Side-chain swaps in a nanobody modelled against an MmcQ/YjbR family protein

The target was an MmcQ/YjbR family DNA-binding protein from the Terrabacteria group. Its site was mostly helical, with hydrophobic side chains lying among several acidic ones.

Target sequence: MVTVEDVREVARRLPRTTEHLIHDRVKFRVGKIVYVAFSRDEETMGFAFPREEREALVASQPTVFHLPGATDLRFAWAQAWLATLDHRQMHELVTDAWRMVVPKRVSAAHVAALPDP

Starting nanobody (VHH) sequence: QVQLQESGGGLVQPGSSLRLSCAASGFTFDEYNMAWVRQAPGKGPEWVSSISADGNRAWYATSVKGRFSISRDNPSKTLYLQMNSLRPEDSAVYYCARLRKYSSLHLLDYRGQGTQVTVSS

Here is the predicted structure of the unmutated complex.
């Protein structure tokens, strides 16, 4: 059970992230590029994800993940039900979506600053 | 120096079978989930099938389920794709791919150079 606030706590720590409210939907961007967006009812989270891998993602956990609607199928994008998404998956997903939209030097610097395991 | 080398492609008639192989080196093969991805001319990459590191779980795209079977032989570091009842729409370059270790998201991190499969009359 993940909330928008849980995602915000992760996203606000990711470099260059800004939060926007656009047509009653919370969105997280790097510059002009949205990497996480919520539905208006906040039941689903969309996120940047490779097109070639999203069917595998859905097949692995179809109660958690689903394909985007027809208008978004052309984008590198996938969706999750917040009610079934766990916090560890959410953290990994949001961080990887952010990694897709920042320059490699920015993501590498962020990884280097993380605590030692 | 992860290396994935696909083989077994060719030109076949509709309804035929074909078995693809992928030789893996440069990593601990039995610790990684693996996948097959294909790409037809003028189209984006399409996920075909994945298999767990121990070989006990397999996943298939809807378009190939019931016709294709993924398997692996960990001692020989080899991934396979058995393709039955081939159709012209299965024509593509087929790539062997490794999934990112420890990721719950089943993301790819390496793929080979591919092997061509052509299904035509």
């Amino acid at each position: 059970m993940v909330t928008v606030e849980d995602v915000r706590e992760v996203a606000r720590r990711l470099p260059r992230t800004t939060e926007h409210l656009i047509h009653d939907r919370v969105k997280f961007r790097v510059g002009k590029i949205v990497y996480v967006a919520f539905s208006r009812d906040e039941e689903t989270m969309g996120f940047a994800f490779p097109r070639e891998e999203r069917e595998a993602l859905v097949a692995s956990q179809p109660t958690v993940f689903h394909l985007p609607g027809a208008t978004d199928l052309r984008f590198a994008w996938a969706q999750a039900w917040l009610a079934t998404l766990d916090h560890r998956q959410m953290h990994e997903l949001v961080t990887d979506a952010w990694r897709m939209v920042v320059p490699k030097r920015v993501s590498a610097a962020h990884v280097a600053a993380l605590p030692d395991p | 120096q992860v290396q994935l080398q696909e083989s077994g492609g060719g030109l076949v008639q509709p309804g035929s079978s074909l078995r693809l192989s992928c030789a893996a080196s440069g990593f601990t093969f039995d610790e990684y989930n693996m996948a097959w991805v294909r790409q037809a001319p003028g189209k984006g990459p399409e996920w075909v099938s994945s298999i767990s590191a121990d070989g006990n779980r397999a996943w298939y795209a809807t378009s190939v389920k019931g016709r294709f079977s993924i398997s692996r032989d960990n001692p020989s570091k080899t991934l396979y794709l058995q393709m039955n009842s081939l159709r012209p729409e299965d024509s593509a370059v087929y790539y062997c791919a490794r999934l990112r270790k420890y990721s719950s998201l089943h993301l790819l991190d390496y793929r080979g150079q591919g092997t061509q499969v052509t299904v035509s009359s």

All structures and effects described here were computational predictions, and none was checked by experiment. Residues were numbered sequentially along each chain, and every swap was made in the nanobody. Initially, its framework residues Pro45, Trp47 and Thr62 met the target between Glu52 and Ala59, while CDR3 supplied most other contacts. Each mutant was compared with the parent sequence, meaning the best design up to that point.

The first mutant, p.Tyr102Phe/p.Leu107Asn, altered CDR3, where Tyr102 grazed target Glu92 and Leu107 rested against target Phe49, Pro50 and Glu53. It was predicted to bind far worse, and no reliable complex emerged. A small polar amide probably covered Phe49 and Pro50 poorly, although the two swaps were not separated here.

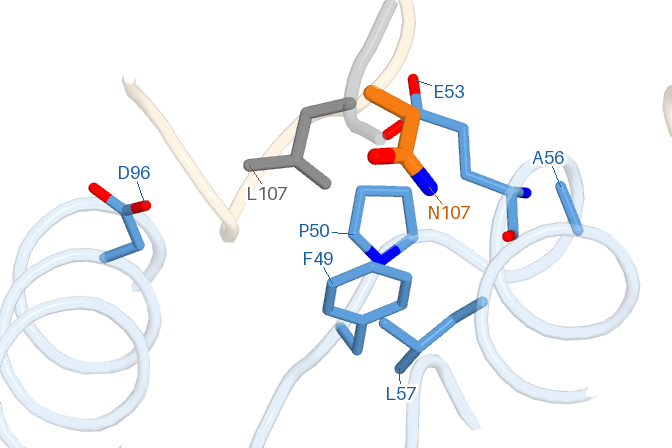
The p.Leu107Asn swap overlaid on the parent pose, with the old side chain gray, the new one orange, and target residues including Phe49, Pro50 and Glu53 blue. Only one of the repeated predictions is pictured each time, with dashes for its possible hydrogen bonds; the discussion ignores those that don't recur across predictions.

In p.Trp59Ser/p.Leu108Phe, the replaced CDR2 tryptophan had lightly touched target Ala59 and Ser60, and the CDR3 leucine had met target Glu53 through packing and a backbone hydrogen bond. The pair was expected to reduce affinity sharply. The nanobody could not be placed with confidence, and either lost bulk at position 59 or added bulk at 108 could have been responsible.

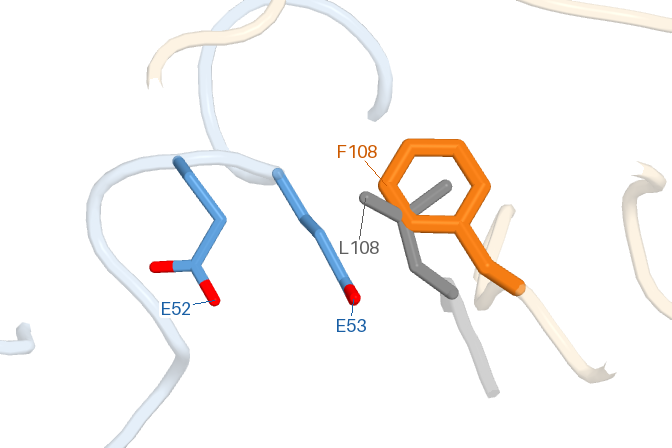
The p.Leu108Phe swap beside target Glu52 and Glu53.

The mutant p.Lys101Pro/p.Leu108Ile changed a CDR3 lysine with no steady target contact and the same leucine on Glu53. It was predicted to bind better and became the parent sequence. Ile108 still lay against Glu53, without the backbone bond, while nanobody Ser104 moved its hydrogen bonds from target Glu92 to Gln61 and Gln89. Proline and β-branched isoleucine both restrict the backbone and may have shaped the loop favorably, but neither could be credited alone.

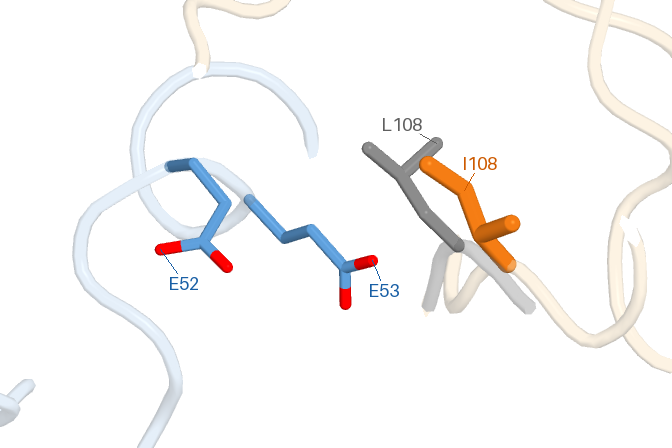
The p.Leu108Ile swap beside target Glu52 and Glu53.

The single swap p.Leu105Lys replaced a CDR3 side chain nestled against target Leu57, Glu92 and Leu93. A large reduction in affinity was expected, and no dependable pose was found. Despite the nearby acids, placing a charge between target leucines was probably too costly.

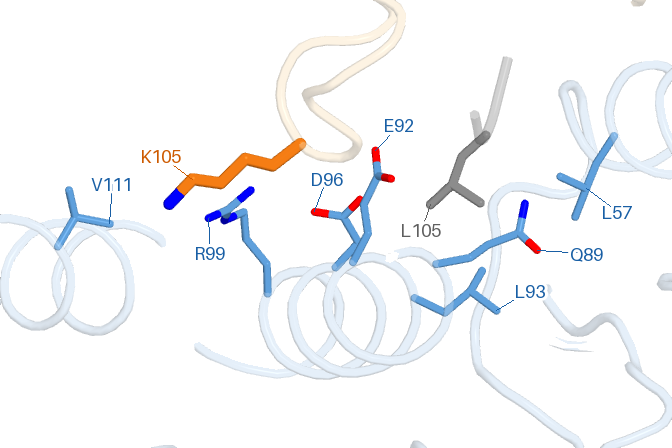
The p.Leu105Lys swap overlaid on the parent pose near target Leu57, Glu92 and Leu93.

Next, p.Leu99Tyr/p.Ile108Leu changed CDR3 Leu99, which had no steady target partner, and Ile108, which leaned on target Glu53. This mutant was predicted to bind much worse and gave no convincing complex. Leucine at 108 had supported a complex in the starting design, so suspicion fell on the bulky tyrosine, though the reversion may have contributed.

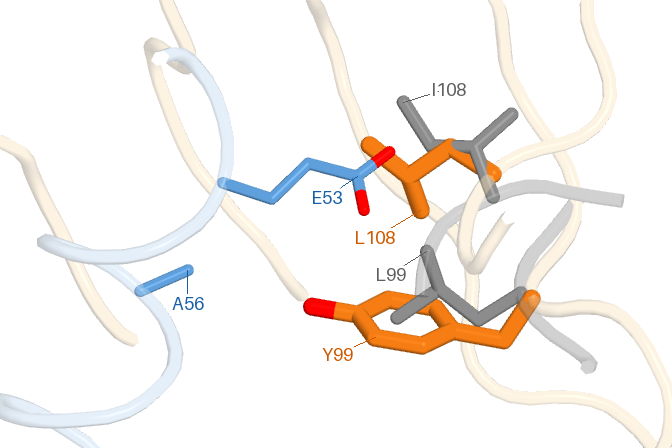
The p.Leu99Tyr/p.Ile108Leu swaps overlaid on the parent pose near target Glu53 and Ala56.

Neither residue replaced in p.Glu31Lys/p.Leu99Phe, in CDR1 and CDR3 respectively, had consistently touched the target. Together the swaps were expected to reduce affinity. Lys31 made no steady contact, Phe99 brushed target Ala56, and nanobody Ser104 gained a hydrogen bond to Glu92. However, nanobody Thr62 lost its backbone bond to Glu55, and His106 left Ala56. An aromatic ring at 99 may have nudged neighboring contacts out of place, although an effect of the charge reversal could not be excluded.

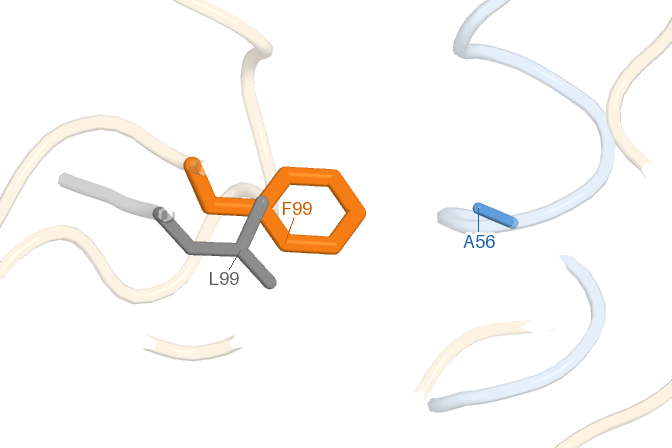
The p.Leu99Phe swap beside target Ala56.

The swaps p.His106Asn/p.Leu107Pro affected adjacent CDR3 residues, the histidine lying on target Ala56 and the leucine on Phe49, Pro50 and Glu53. The mutant was predicted to bind far worse, with no trustworthy pose. Proline may have distorted the loop while covering less surface, but the share due to asparagine was unknown.

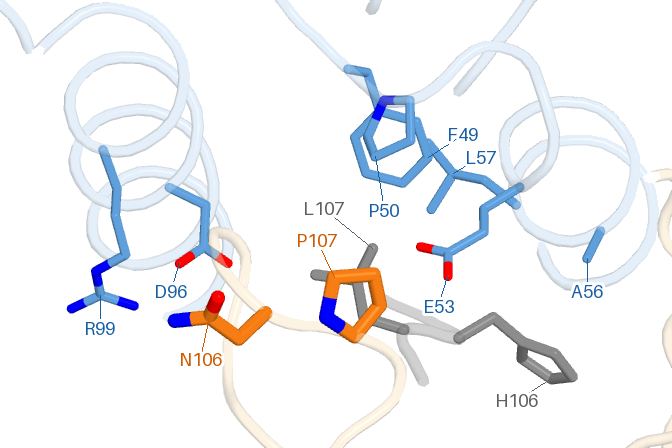
The p.His106Asn/p.Leu107Pro swaps overlaid on the parent pose near target Phe49, Pro50, Glu53 and Ala56.

In p.Trp59Asn/p.Leu105Lys, the outgoing tryptophan had rested on target Ser60 and the leucine on Leu57, Glu92 and Leu93. The combination was expected to reduce affinity greatly, and no reliable complex was obtained. Lys105 had done the same alone, so this mutant revealed little about Asn59.

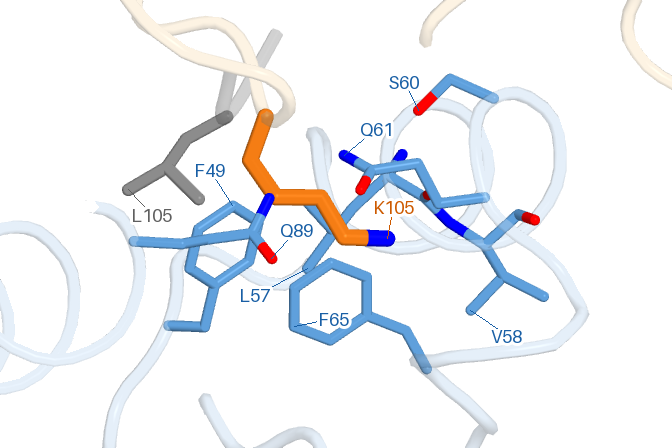
The p.Leu105Lys swap overlaid on the parent pose near target Phe49, Leu57 and Phe65.

With p.Trp59Gln, only the tryptophan against target Ser60 was exchanged. The nanobody was predicted to bind much worse and could no longer be positioned confidently. That modest contact hardly explained so large an effect; the indole ring may also have supported the nanobody's own binding surface.

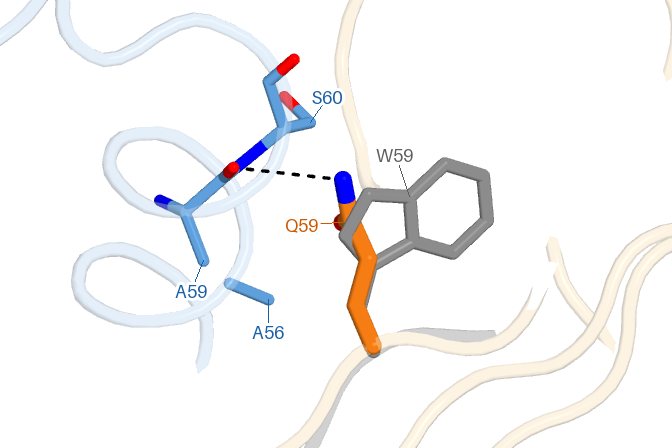
The p.Trp59Gln swap beside target Ala56, Ala59 and Ser60.

The mutant p.Leu105Val/p.Ile108Leu altered the leucine contacting target Leu57, Glu92 and Leu93 and the isoleucine contacting Glu53. Affinity was expected to fall steeply. Val105 reached only Leu93 and Leu108 scarcely met Glu53, although nanobody Ser104 gained a backbone bond to Glu92. Valine seemed too short to span the hydrophobic patch, but packing had thinned at both positions.

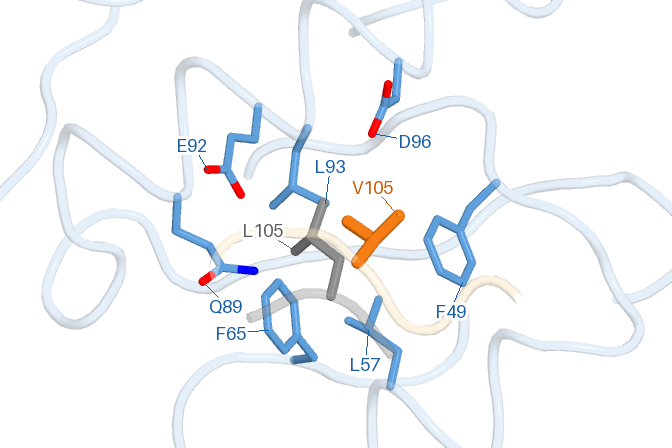
The p.Leu105Val swap among target Leu57, Phe65, Glu92 and Leu93.

The swap p.Leu107Arg replaced the leucine lying across target Phe49, Pro50 and Glu53. It was expected to enhance affinity and was carried forward. Arg107 kept the packing against Phe49 and Pro50 and formed salt bridges with target Glu53 and Asp96. Its long aliphatic stem apparently stood in for leucine, as asparagine or proline might not, while its charged tip reached the acids.

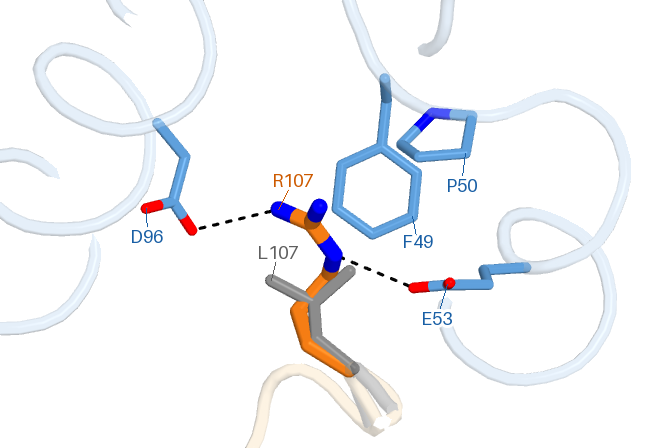
The p.Leu107Arg swap among target Phe49, Pro50, Glu53 and Asp96.

In p.Asp54Ser/p.Leu105Tyr, the CDR2 aspartate had no steady target contact, whereas the leucine by then touched target Leu57, Phe65, Glu92 and Leu93. This mutant was predicted to bind better, and both swaps entered the parent sequence. Tyr105 retained those contacts, added Phe49, and hydrogen-bonded to Asp96 and the backbone of Glu92; Ser54 found no steady partner. Nanobody Trp47 gained a backbone-to-backbone bond with target Glu52, Ser104 traded its side-chain bond to Gln89 for backbone bonds to Gln89 and Glu92, and His106 lost contact with Ser60. The tyrosine ring probably filled the hydrophobic patch more fully while its hydroxyl engaged the polar rim.

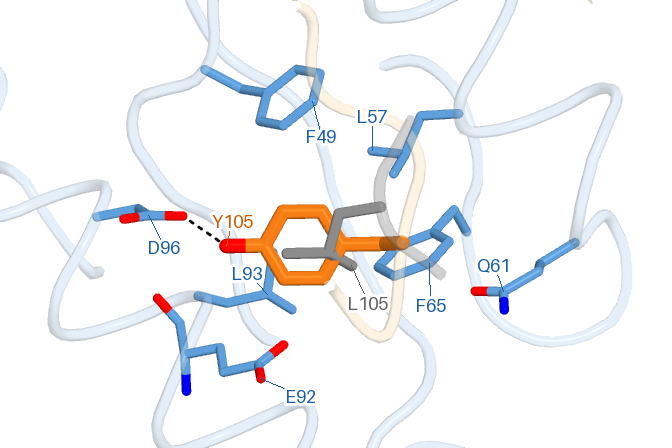
The p.Leu105Tyr swap among target Phe49, Leu57, Phe65, Glu92, Leu93 and Asp96.

The reversion p.Tyr105Leu kept Ser54 and exchanged the tyrosine that spanned this patch and bonded to target Glu92 and Asp96. It was predicted to bind worse. Leucine lacked both hydrogen bonds and the Phe49 contact, and the changes at nanobody Trp47, Ser104 and His106 were undone. This comparison pointed to tyrosine as the main source of the preceding gain.

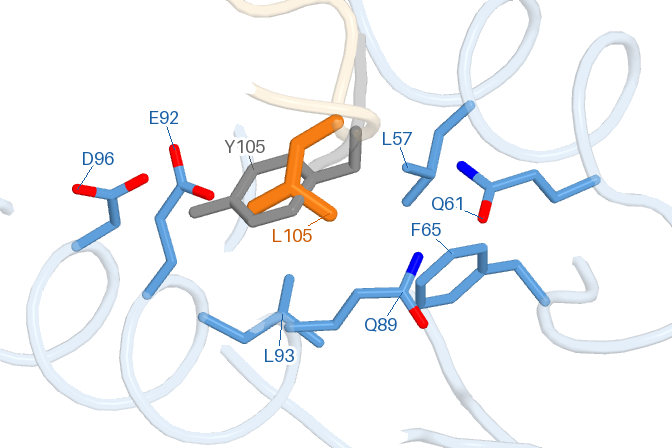
The p.Tyr105Leu swap among target Leu57, Phe65, Glu92, Leu93 and Asp96.

The mutant p.Arg100His/p.Ile108Lys replaced a CDR3 arginine that formed a salt bridge with target Asp96, close to the like-charged Arg99, and an isoleucine that then held Glu53 by packing and a backbone bond. A severe loss of affinity was expected, and no credible pose remained. Histidine, shorter and mostly neutral, probably could not sustain the bridge, and lysine may have disturbed the loop; the effects were not separable.

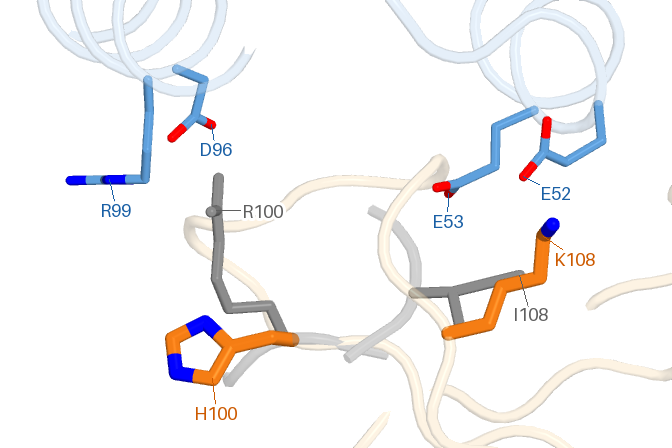
The p.Arg100His/p.Ile108Lys swaps overlaid on the parent pose near target Glu52, Glu53, Asp96 and Arg99.

Tested alone, p.Tyr102Phe removed the hydroxyl from a residue whose backbone was hydrogen-bonded to target Arg88. The mutant was predicted to bind about as well as the parent sequence, which was retained. Phe102 only skimmed Arg88 and Glu92, suggesting that neither the hydroxyl nor that bond mattered much. This also made Asn107 the likelier cause of the first mutant's result.

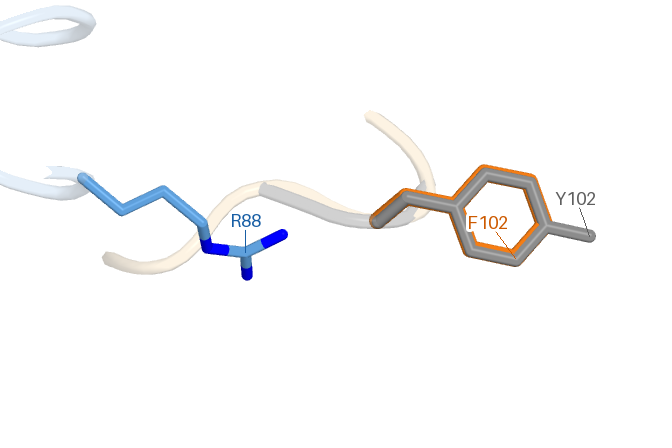
The p.Tyr102Phe swap beside target Arg88.

In p.Trp59Leu/p.His106Tyr, the tryptophan had lain on target Ser60, and the histidine had touched Ala56 and hydrogen-bonded to Glu53. These swaps were expected to reduce affinity substantially. Leu59 still met Ser60, Tyr106 pressed against Glu53 and Ala56 without the hydrogen bond, and nanobody Trp47 lost its backbone bond with Glu52. The missing bonds may have contributed, as may the missing indole, since every mutant lacking Trp59 had fared badly.

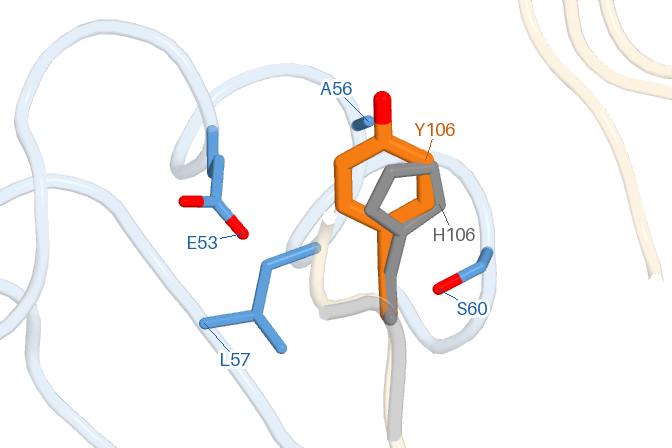
The p.His106Tyr swap among target Glu53, Ala56, Leu57 and Ser60.

The pair p.Arg100Lys/p.Tyr105Leu exchanged the arginine bridging to target Asp96 and the tyrosine that covered the hydrophobic patch and bonded to Glu92 and Asp96. The mutant was predicted to bind far worse. Lys100 kept the salt bridge, still near Arg99, but Leu105 lacked the tyrosine's hydrogen bonds and Phe49 contact. Nanobody Ser104 also lost backbone bonds to Gln89 and Glu92, and His106 its bond to Glu53. Because Leu105 alone had cost less, lysine appeared to be an imperfect substitute for arginine despite sharing its charge.

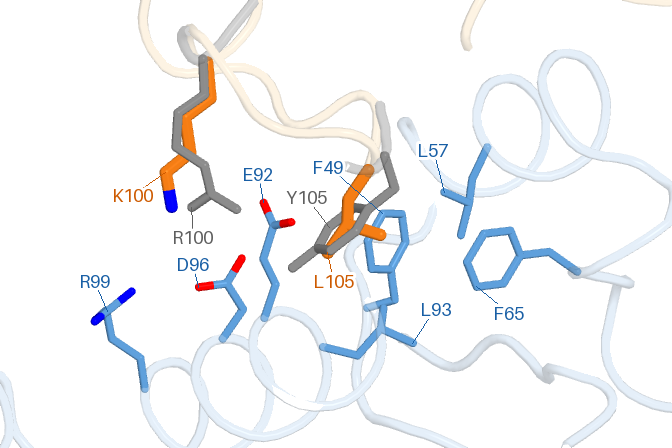
The p.Arg100Lys/p.Tyr105Leu swaps near target Phe49, Leu57, Glu92, Asp96 and Arg99.

The best design overall was p.Asp54Ser/p.Lys101Pro/p.Leu105Tyr/p.Leu107Arg/p.Leu108Ile. It was predicted to bind far better than the starting nanobody, and its interface was modelled with confidence.

Final sequence: QVQLQESGGGLVQPGSSLRLSCAASGFTFDEYNMAWVRQAPGKGPEWVSSISASGNRAWYATSVKGRFSISRDNPSKTLYLQMNSLRPEDSAVYYCARLRPYSSYHRIDYRGQGTQVTVSS

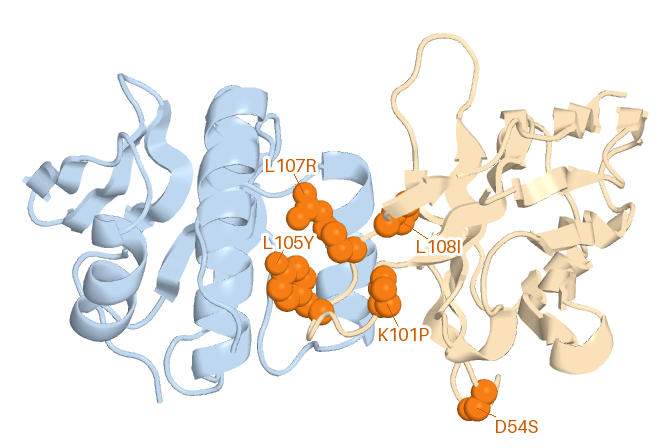
The final complex, with the target pale blue, the nanobody pale orange, and side chains differing from the start as orange spheres.

For this target, the predictions favored CDR3 side chains that combined a nonpolar body with a polar tip. Tyrosine at 105 covered target Phe49, Leu57, Phe65 and Leu93 while bonding to Glu92 and Asp96, and arginine at 107 covered Phe49 and Pro50 while pairing with Glu53 and Asp96. They also favored keeping nanobody Trp59 and, on evidence from paired swaps only, Arg100, His106 and the combination of Pro101 with Ile108. Ser104 and the framework residues Pro45, Trp47 and Thr62 contributed contacts but were never varied, and position 102 accepted tyrosine or phenylalanine. The predictions argued most directly against lysine at 105 and glutamine at 59. Less certainly, they disfavored other smaller residues at 59, valine at 105, asparagine or proline at 107, aromatic rings at 99, and phenylalanine or lysine at 108.